A helical minibinder against a cyclophilin-like fold protein

The target was a cyclophilin-like fold protein from Sedimentibacter sp., or possibly one domain of it: MQTVNIQAGDKNFTVVMYDNGSAHTIAQEMPFTLNMDDFASQEKVTKLSFDLPSTSTVVPAAINAGYIYLWSGNNLVLFYTTFSNSYSYVPIGYITDVFGLTDALGSDSVEVTFSIK

The starting design was an 88-residue minibinder: DEEEEIPEYYLVLREIIFELMQSGLKKAKKLSKMLVAAKKDKKKLKKLFKDVKKAVIEFEEEGEEESPEMKKAKERFYKKLKEVEKNQ

Here is the predicted structure of the unmutated complex.
């Protein structure tokens, strides 16, 4: 599995990427910066501008803070809260240590830079 | 039966509000916060359908091309909206 970096503000987070077509394609496009909007006080979201291959979905029983998925097509979602789930997502990756994540992301839009080491 | 309806109301609203936000509709962010506040309150969720209906109409009046995801979200929203309006 591949590890990548996410930077928000002054904070950096290590992400473990899953081994699937969408996660691989996203990693190949790095480095990039996304302006991610807040949705529902649970997640940051933005639509990716590039095509992604068809990839199997999962229905995780719980969404955990630090997990990254695709939702509704090419929408990249980064969850920063933990809650019960019944929706399908494409699994992309997860942050290994979420300490300070919520503060780094803030309550509004945030620029998030994704990069391979 | 009514307790089973609350999760479905929430999910339908979440899906359509998400698509409205991705389309650039400014009020979608406020709607997403109202959804979180209404979470398990059936009365607030039903009332939120009215607010979201207005937002969907505003989006439709802009005349922009709709994604397949928006079309699916709208179908589910209007189907559930009919149920909400019948039970009023």
């Amino acid at each position: 599995m591949q590890t990548v970096n996410i930077q928000a503000g002054d904070k950096n987070f290590t992400v473990v990427m899953y081994d699937n077509g969408s996660a691989h394609t996203i990693a190949q496009e790095m480095p990039f910066t996304l302006n991610m909007d807040d949705f529902a006080s649970q997640e940051k979201v933005t639509k990716l501008s590039f095509d992604l291959p068809s990839t199997s979905t999962v229905v995780p029983a719980a969404i955990n803070a630090g997990y990254i998925y695709l939702w509704s097509g090419n929408n990249l979602v980064l969850f920063y809260t933990t809650f019960s789930n019944s929706y399908s997502y494409v699994p992309i990756g997860y942050i290994t240590d979420v300490f300070g994540l919520t503060d780094a992301l803030g309550s509004d839009s945030v620029e998030v830079t994704f990069s391979i080491k | 039966d009514e307790e089973e309806e609350i999760p479905e109301y929430y999910l339908v609203l979440r899906e359509i509000i998400f698509e409205l936000m991705q389309s650039g509709l400014k009020k979608a962010k406020k709607l997403s916060k109202m959804l979180v506040a209404a979470k398990k309150d059936k009365k607030k969720l039903k009332k939120l359908f009215k607010d979201v209906k207005k937002a969907v109409i505003e989006f439709e009046e802009e005349g922009e091309e709709e994604s397949p995801e928006m079309k699916k979200a709208k179908e589910r929203f209007y189907k559930k909206l009919k149920e909400v309006e019948k039970n009023q």

The site combined aromatic and aliphatic side chains on the target's strands (F39, V45, W71) with neighboring loops (A40, S72, Y87). The binder's first helix lay across it, with F18 among the strand residues and R14 paired with target E43, while the second helix reached target A40 and D108. All structures and binding effects here were computed and remain to be tested by experiment. Each variant was compared with the reference, the best design up to that point.

V36R was predicted to bind more tightly and became the reference. In the second helix, valine had touched only target A40. Arginine kept that contact and extended to target S41, hydrogen bonding to its backbone, so a long polar side chain appeared to suit this loop.

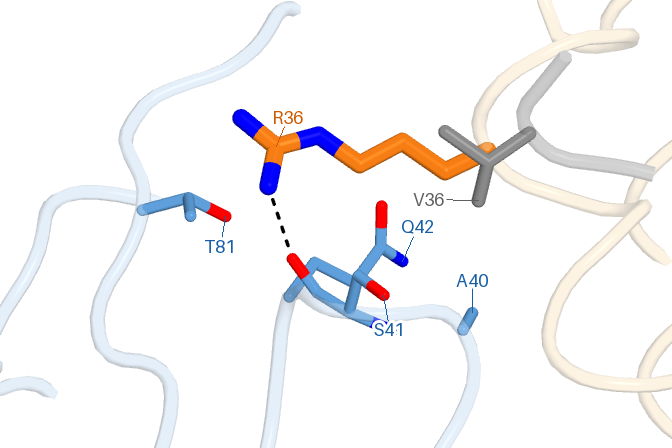
V36R beside target A40, S41 and Q42, with the old side chain gray, the new one orange and target residues blue. In every panel, a dashed line is a polar contact in that particular model; the description keeps to bonds found in a majority of the models.

R36K was expected to hurt. Lysine retained the charge, the packing on target A40 and S41, and the backbone hydrogen bond, so the contacts did not explain the difference.

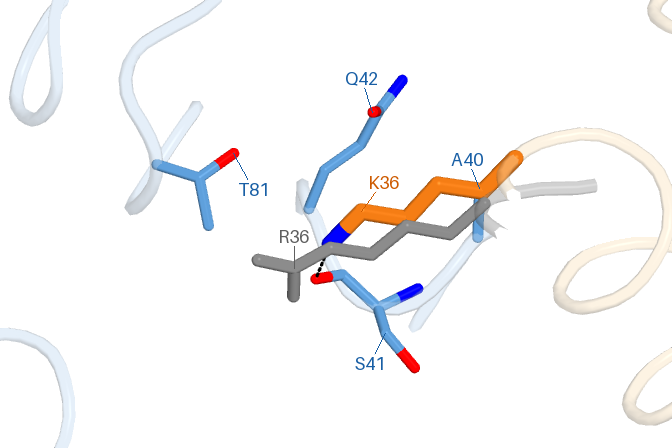
R36K near target A40, S41 and Q42.

L11I+E15T, both in the first helix, left predicted binding about the same and was not kept. Leucine had rested on target Y87, whereas isoleucine only grazed target S86. Threonine lay against target W71 as glutamate had.

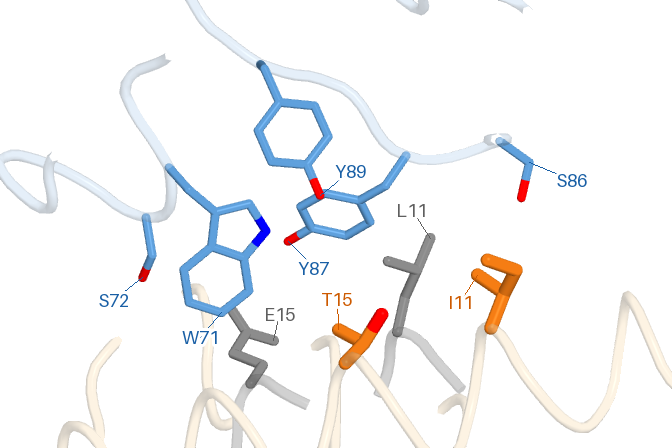
L11I+E15T with target W71, S86 and Y87.

M21L was expected to give a stronger binder and was carried forward. This first-helix residue stayed on target F39 and now also met D37. Elsewhere, binder Q22 and K29 gained hydrogen bonds to the backbone of target K47 and S107, and binder K33 reached target A40. The more compact leucine may have seated both helices better.

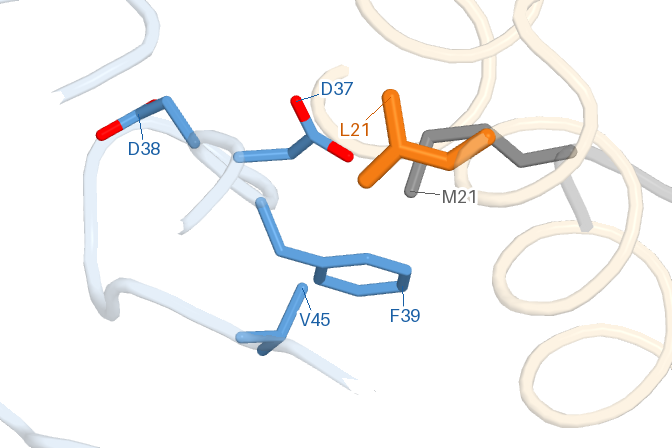
M21L beside target D37 and F39.

P7E+R36V was predicted to bind more weakly. Glutamate, early in the first helix, leaned on target Y87, which proline had hardly reached. In the reference, arginine was hydrogen bonded to target Q42 and the backbone of A40 and S41; valine merely touched A40. That loss was the likelier cause, since V36R alone had been favorable, although the two swaps were not separated here.

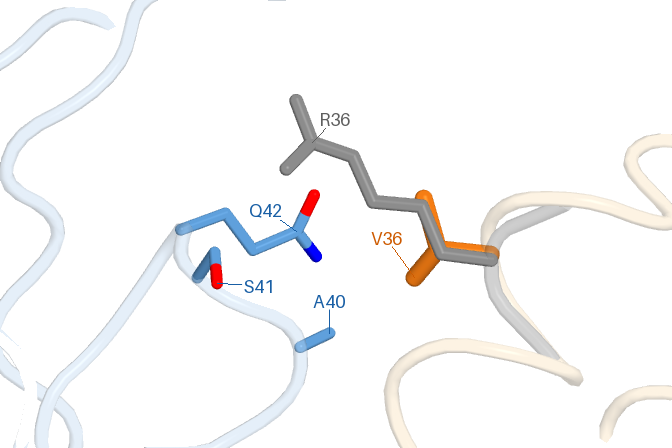
R36V near target A40, S41 and Q42.

E19F was expected to hurt. The glutamate, on the first helix, had formed a salt bridge with target K47, and phenylalanine instead rested against target S72. Binder L11 gained a backbone hydrogen bond to target Y87, but Y10, K29 and S32 each lost a contact. A ring against a small polar residue was probably a poor exchange for a charge pair.

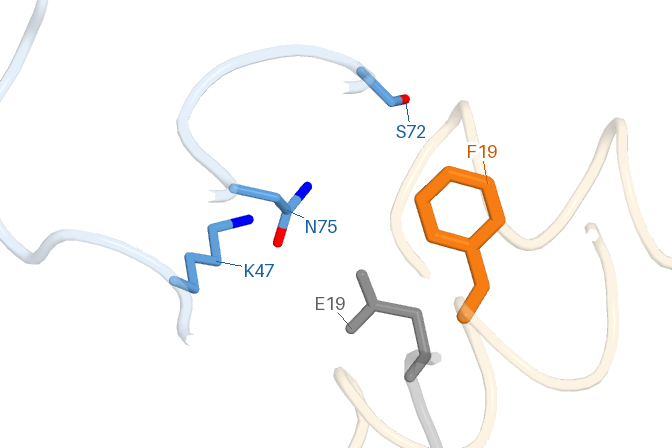
E19F with target K47 and S72.

Q22L was predicted to bind much more tightly and became the reference. Glutamine, late in the first helix, had touched target T46 and hydrogen bonded to D37 and the backbone of K47. Leucine gave up those bonds and lay against target K47, while binder R14 lost contacts with target F39 and Y89. The contacts alone did not account for so large a gain. Burying a polar amide costs it its bonds to water, however, and a nonpolar group may have fitted here more cheaply.

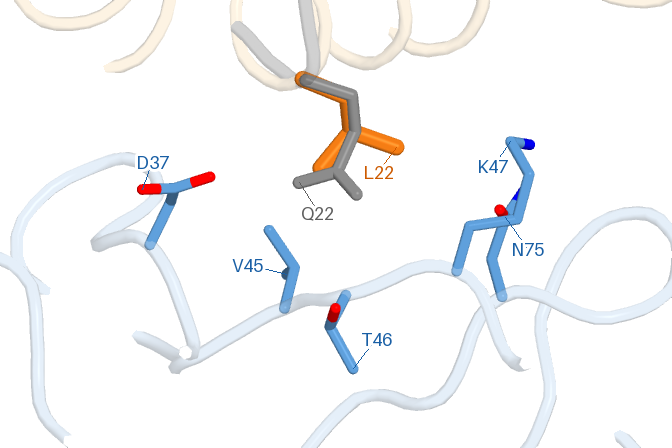
Q22L among target D37, V45, T46 and K47.

E19F, made on this new reference, was expected to be a weaker binder. The ring reached target W71 as well as S72, but the salt bridge to target K47 disappeared, as did the contact of binder L22 with that lysine. The result in both backgrounds pointed to the value of the charge pair.

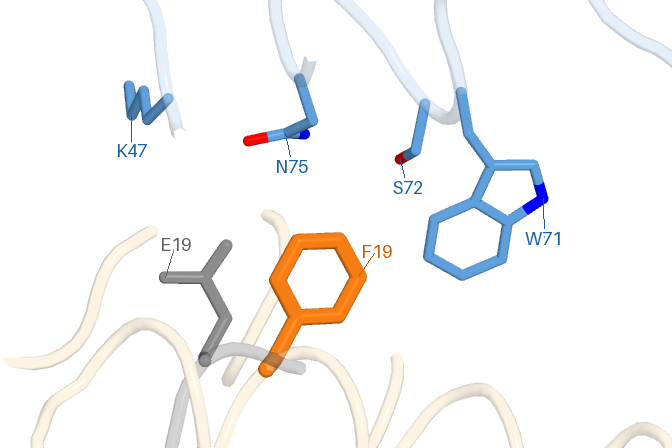
E19F near target K47, W71 and S72.

P7N+L25F was expected to help, and both swaps were retained. Asparagine lay against target Y87 and hydrogen bonded to it, where proline had made only glancing contact. Position 25, in a binder loop, had no persistent target contact with either side chain. The new bond offered a plausible explanation, but neither swap was tested alone.

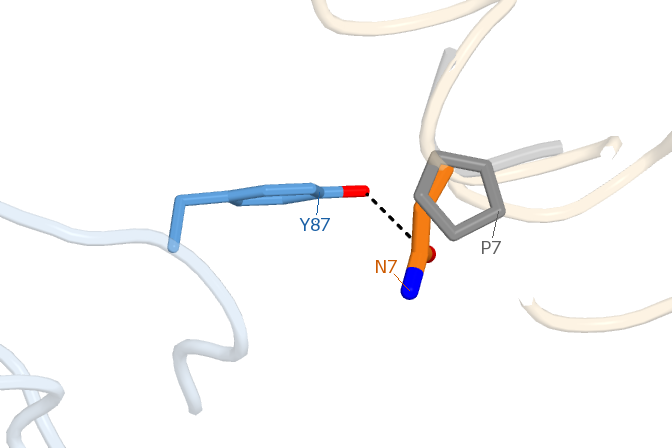
P7N beside target Y87.

L22M was predicted to bind much more weakly. In the current reference, leucine covered target V45, T46 and K47. Methionine kept the last two but missed V45, and binder K29 came away from target D38. Both side chains are nonpolar, which suggested that leucine's branched shape mattered too.

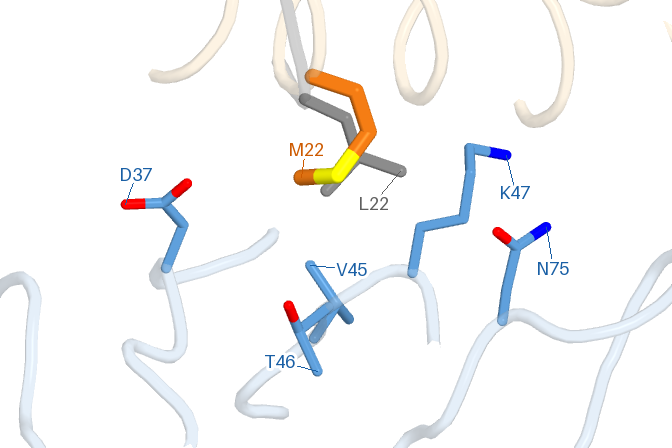
L22M among target V45, T46 and K47.

N7L was expected to hurt. Leucine still lay against target Y87 but could not hydrogen bond to it. This single swap supported the idea that asparagine's polar amide contributed something that packing could not replace.

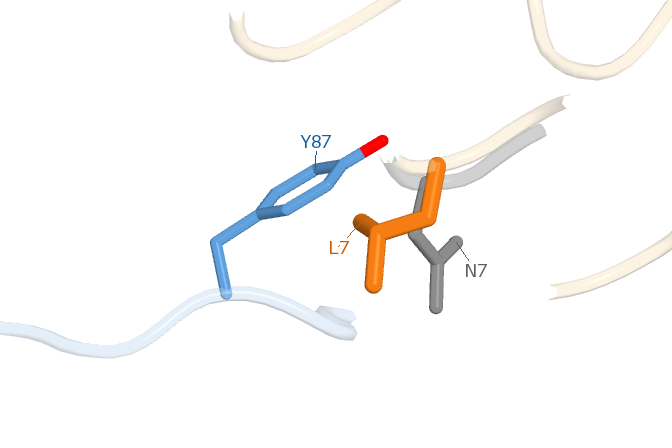
N7L beside target Y87.

With E15Y, the design was expected to be a far weaker binder. Glutamate had only brushed target S72 in this reference. Tyrosine pressed on target W71 and Y87, and the binder shifted. Its Y10 moved from target Y87 to Q42, its R14 reached target F39, and its N7 lost Y87 altogether. As threonine had been tolerated alongside L11I, the ring's bulk was the probable difficulty.

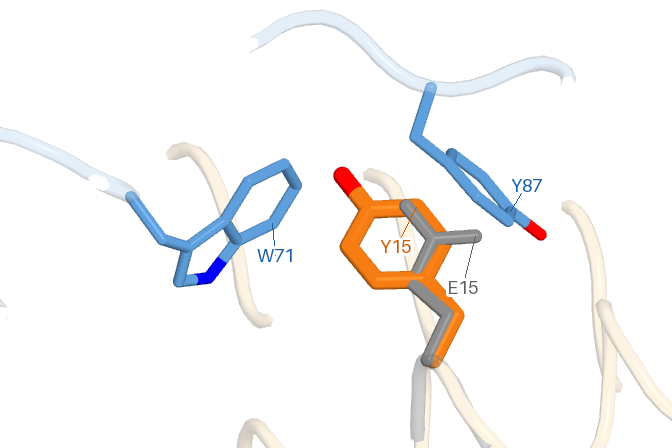
E15Y with target W71 and Y87, the old binder laid onto the new pose.

K40F was predicted to bind more weakly. The lysine, in a binder loop, had hydrogen bonded to target S86, while phenylalanine only skimmed target S84 and S86. Binder K39 found the backbone of target S84, but binder K29 lost target D38. These serines seemed to suit a hydrogen bond donor better than a ring.

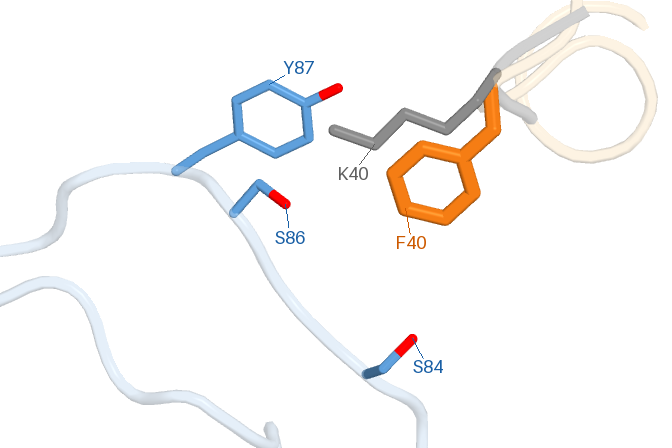
K40F near target S84 and S86.

K40A was expected to hurt greatly. Alanine made no lasting target contact, and binder K29 again left target D38. Both replacements had removed the bond to target S86, and alanine may have fared worse because no new contact offset the loss.

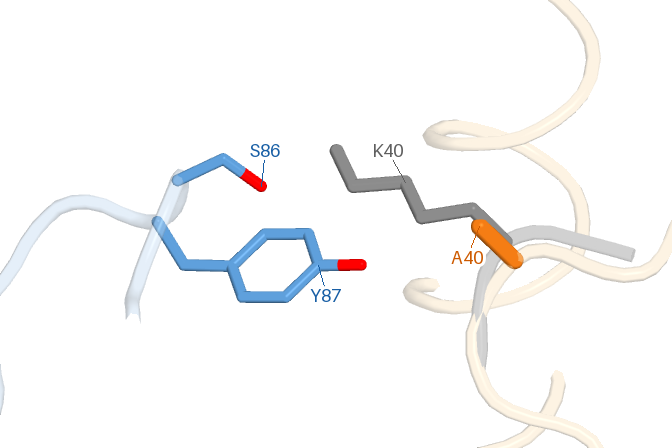
K40A near target S86 and Y87.

R36N was predicted to bind far more weakly. Asparagine kept the packing and backbone bond at target A40 but did not reach S41 or Q42. Binder R14 and K39 gained contacts, whereas E19, K29 and K40 lost theirs with target K47, D38 and S86. Together with the valine and lysine results, this suggested that the loop favored both arginine's length and its broad guanidinium group, which can donate several hydrogen bonds.

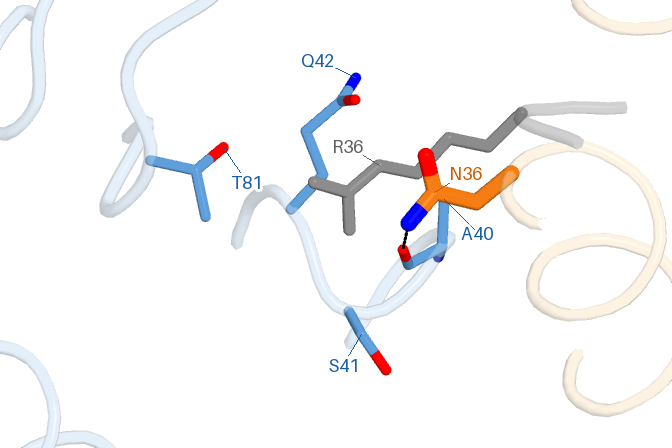
R36N with target A40, S41 and Q42.

L11R was expected to make a weaker binder. Leucine had been lying against target W71 and Y87. Arginine found no stable partner, and binder N7 lost its hydrogen bond to target Y87. These rings apparently preferred a nonpolar neighbor to a flexible, charged one.

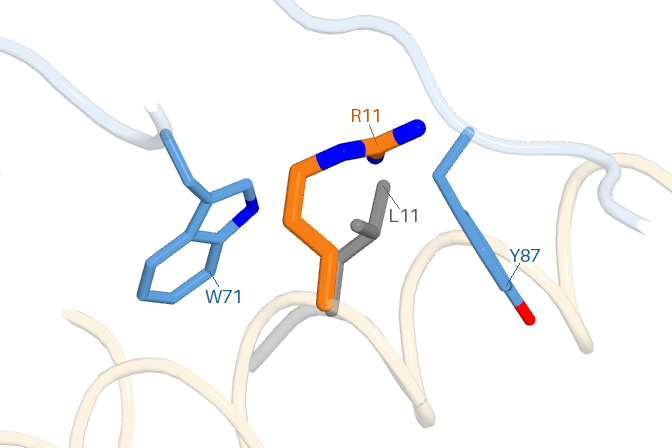
L11R beside target W71 and Y87.

R14P was expected to hurt severely, and no reliable binding pose emerged. Arginine had formed a salt bridge with target E43, lain against W71 and hydrogen bonded to Y89. Proline cannot supply those polar interactions and also tends to break a helix, so either effect could have been responsible.

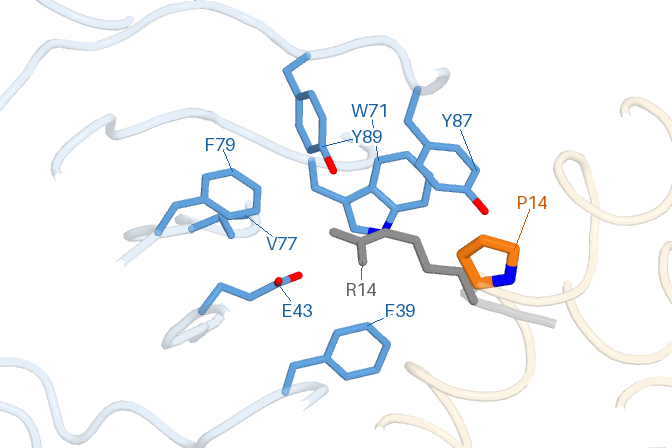
R14P among target E43, W71 and Y89.

The best design carried P7N+M21L+Q22L+L25F+V36R. It was predicted to bind much more tightly than the starting design, with a confidently modelled interface: DEEEEINEYYLVLREIIFELLLSGFKKAKKLSKMLRAAKKDKKKLKKLFKDVKKAVIEFEEEGEEESPEMKKAKERFYKKLKEVEKNQ

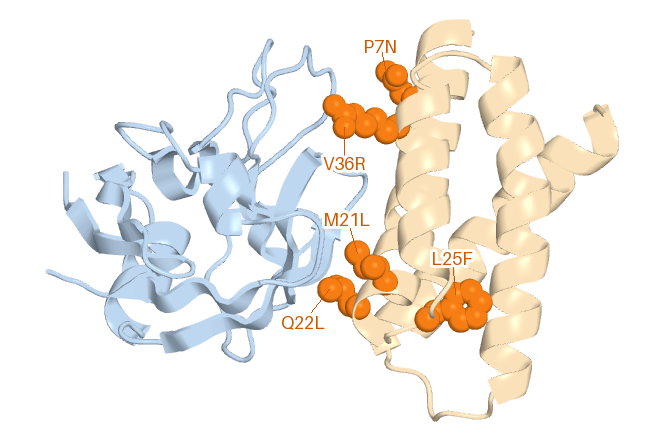
The final complex, with the target pale blue, the binder pale orange and side chains that differ from the start as orange spheres.

For this target, the predictions favored a nonpolar helical face bordered by well-placed polar groups. Binder I17, F18, L21 and L35 covered target F39, with F18 also reaching V45 and W71, although of these only position 21 was varied. Leucine was preferred there and at position 22, against target V45 to K47, and it suited position 11, against target W71 and Y87.

Around this core, the predictions favored binder R14 for target E43 and Y89, E19 for target K47, and R36 for target A40 to Q42. At the edges, they favored hydrogen bonding from binder N7 to target Y87 and from binder K40 to target S86. They argued against aromatic rings at binder positions 15, 19 and 40, arginine at 11, proline at 14, methionine or glutamine at 22, and shorter side chains at 36 and 40.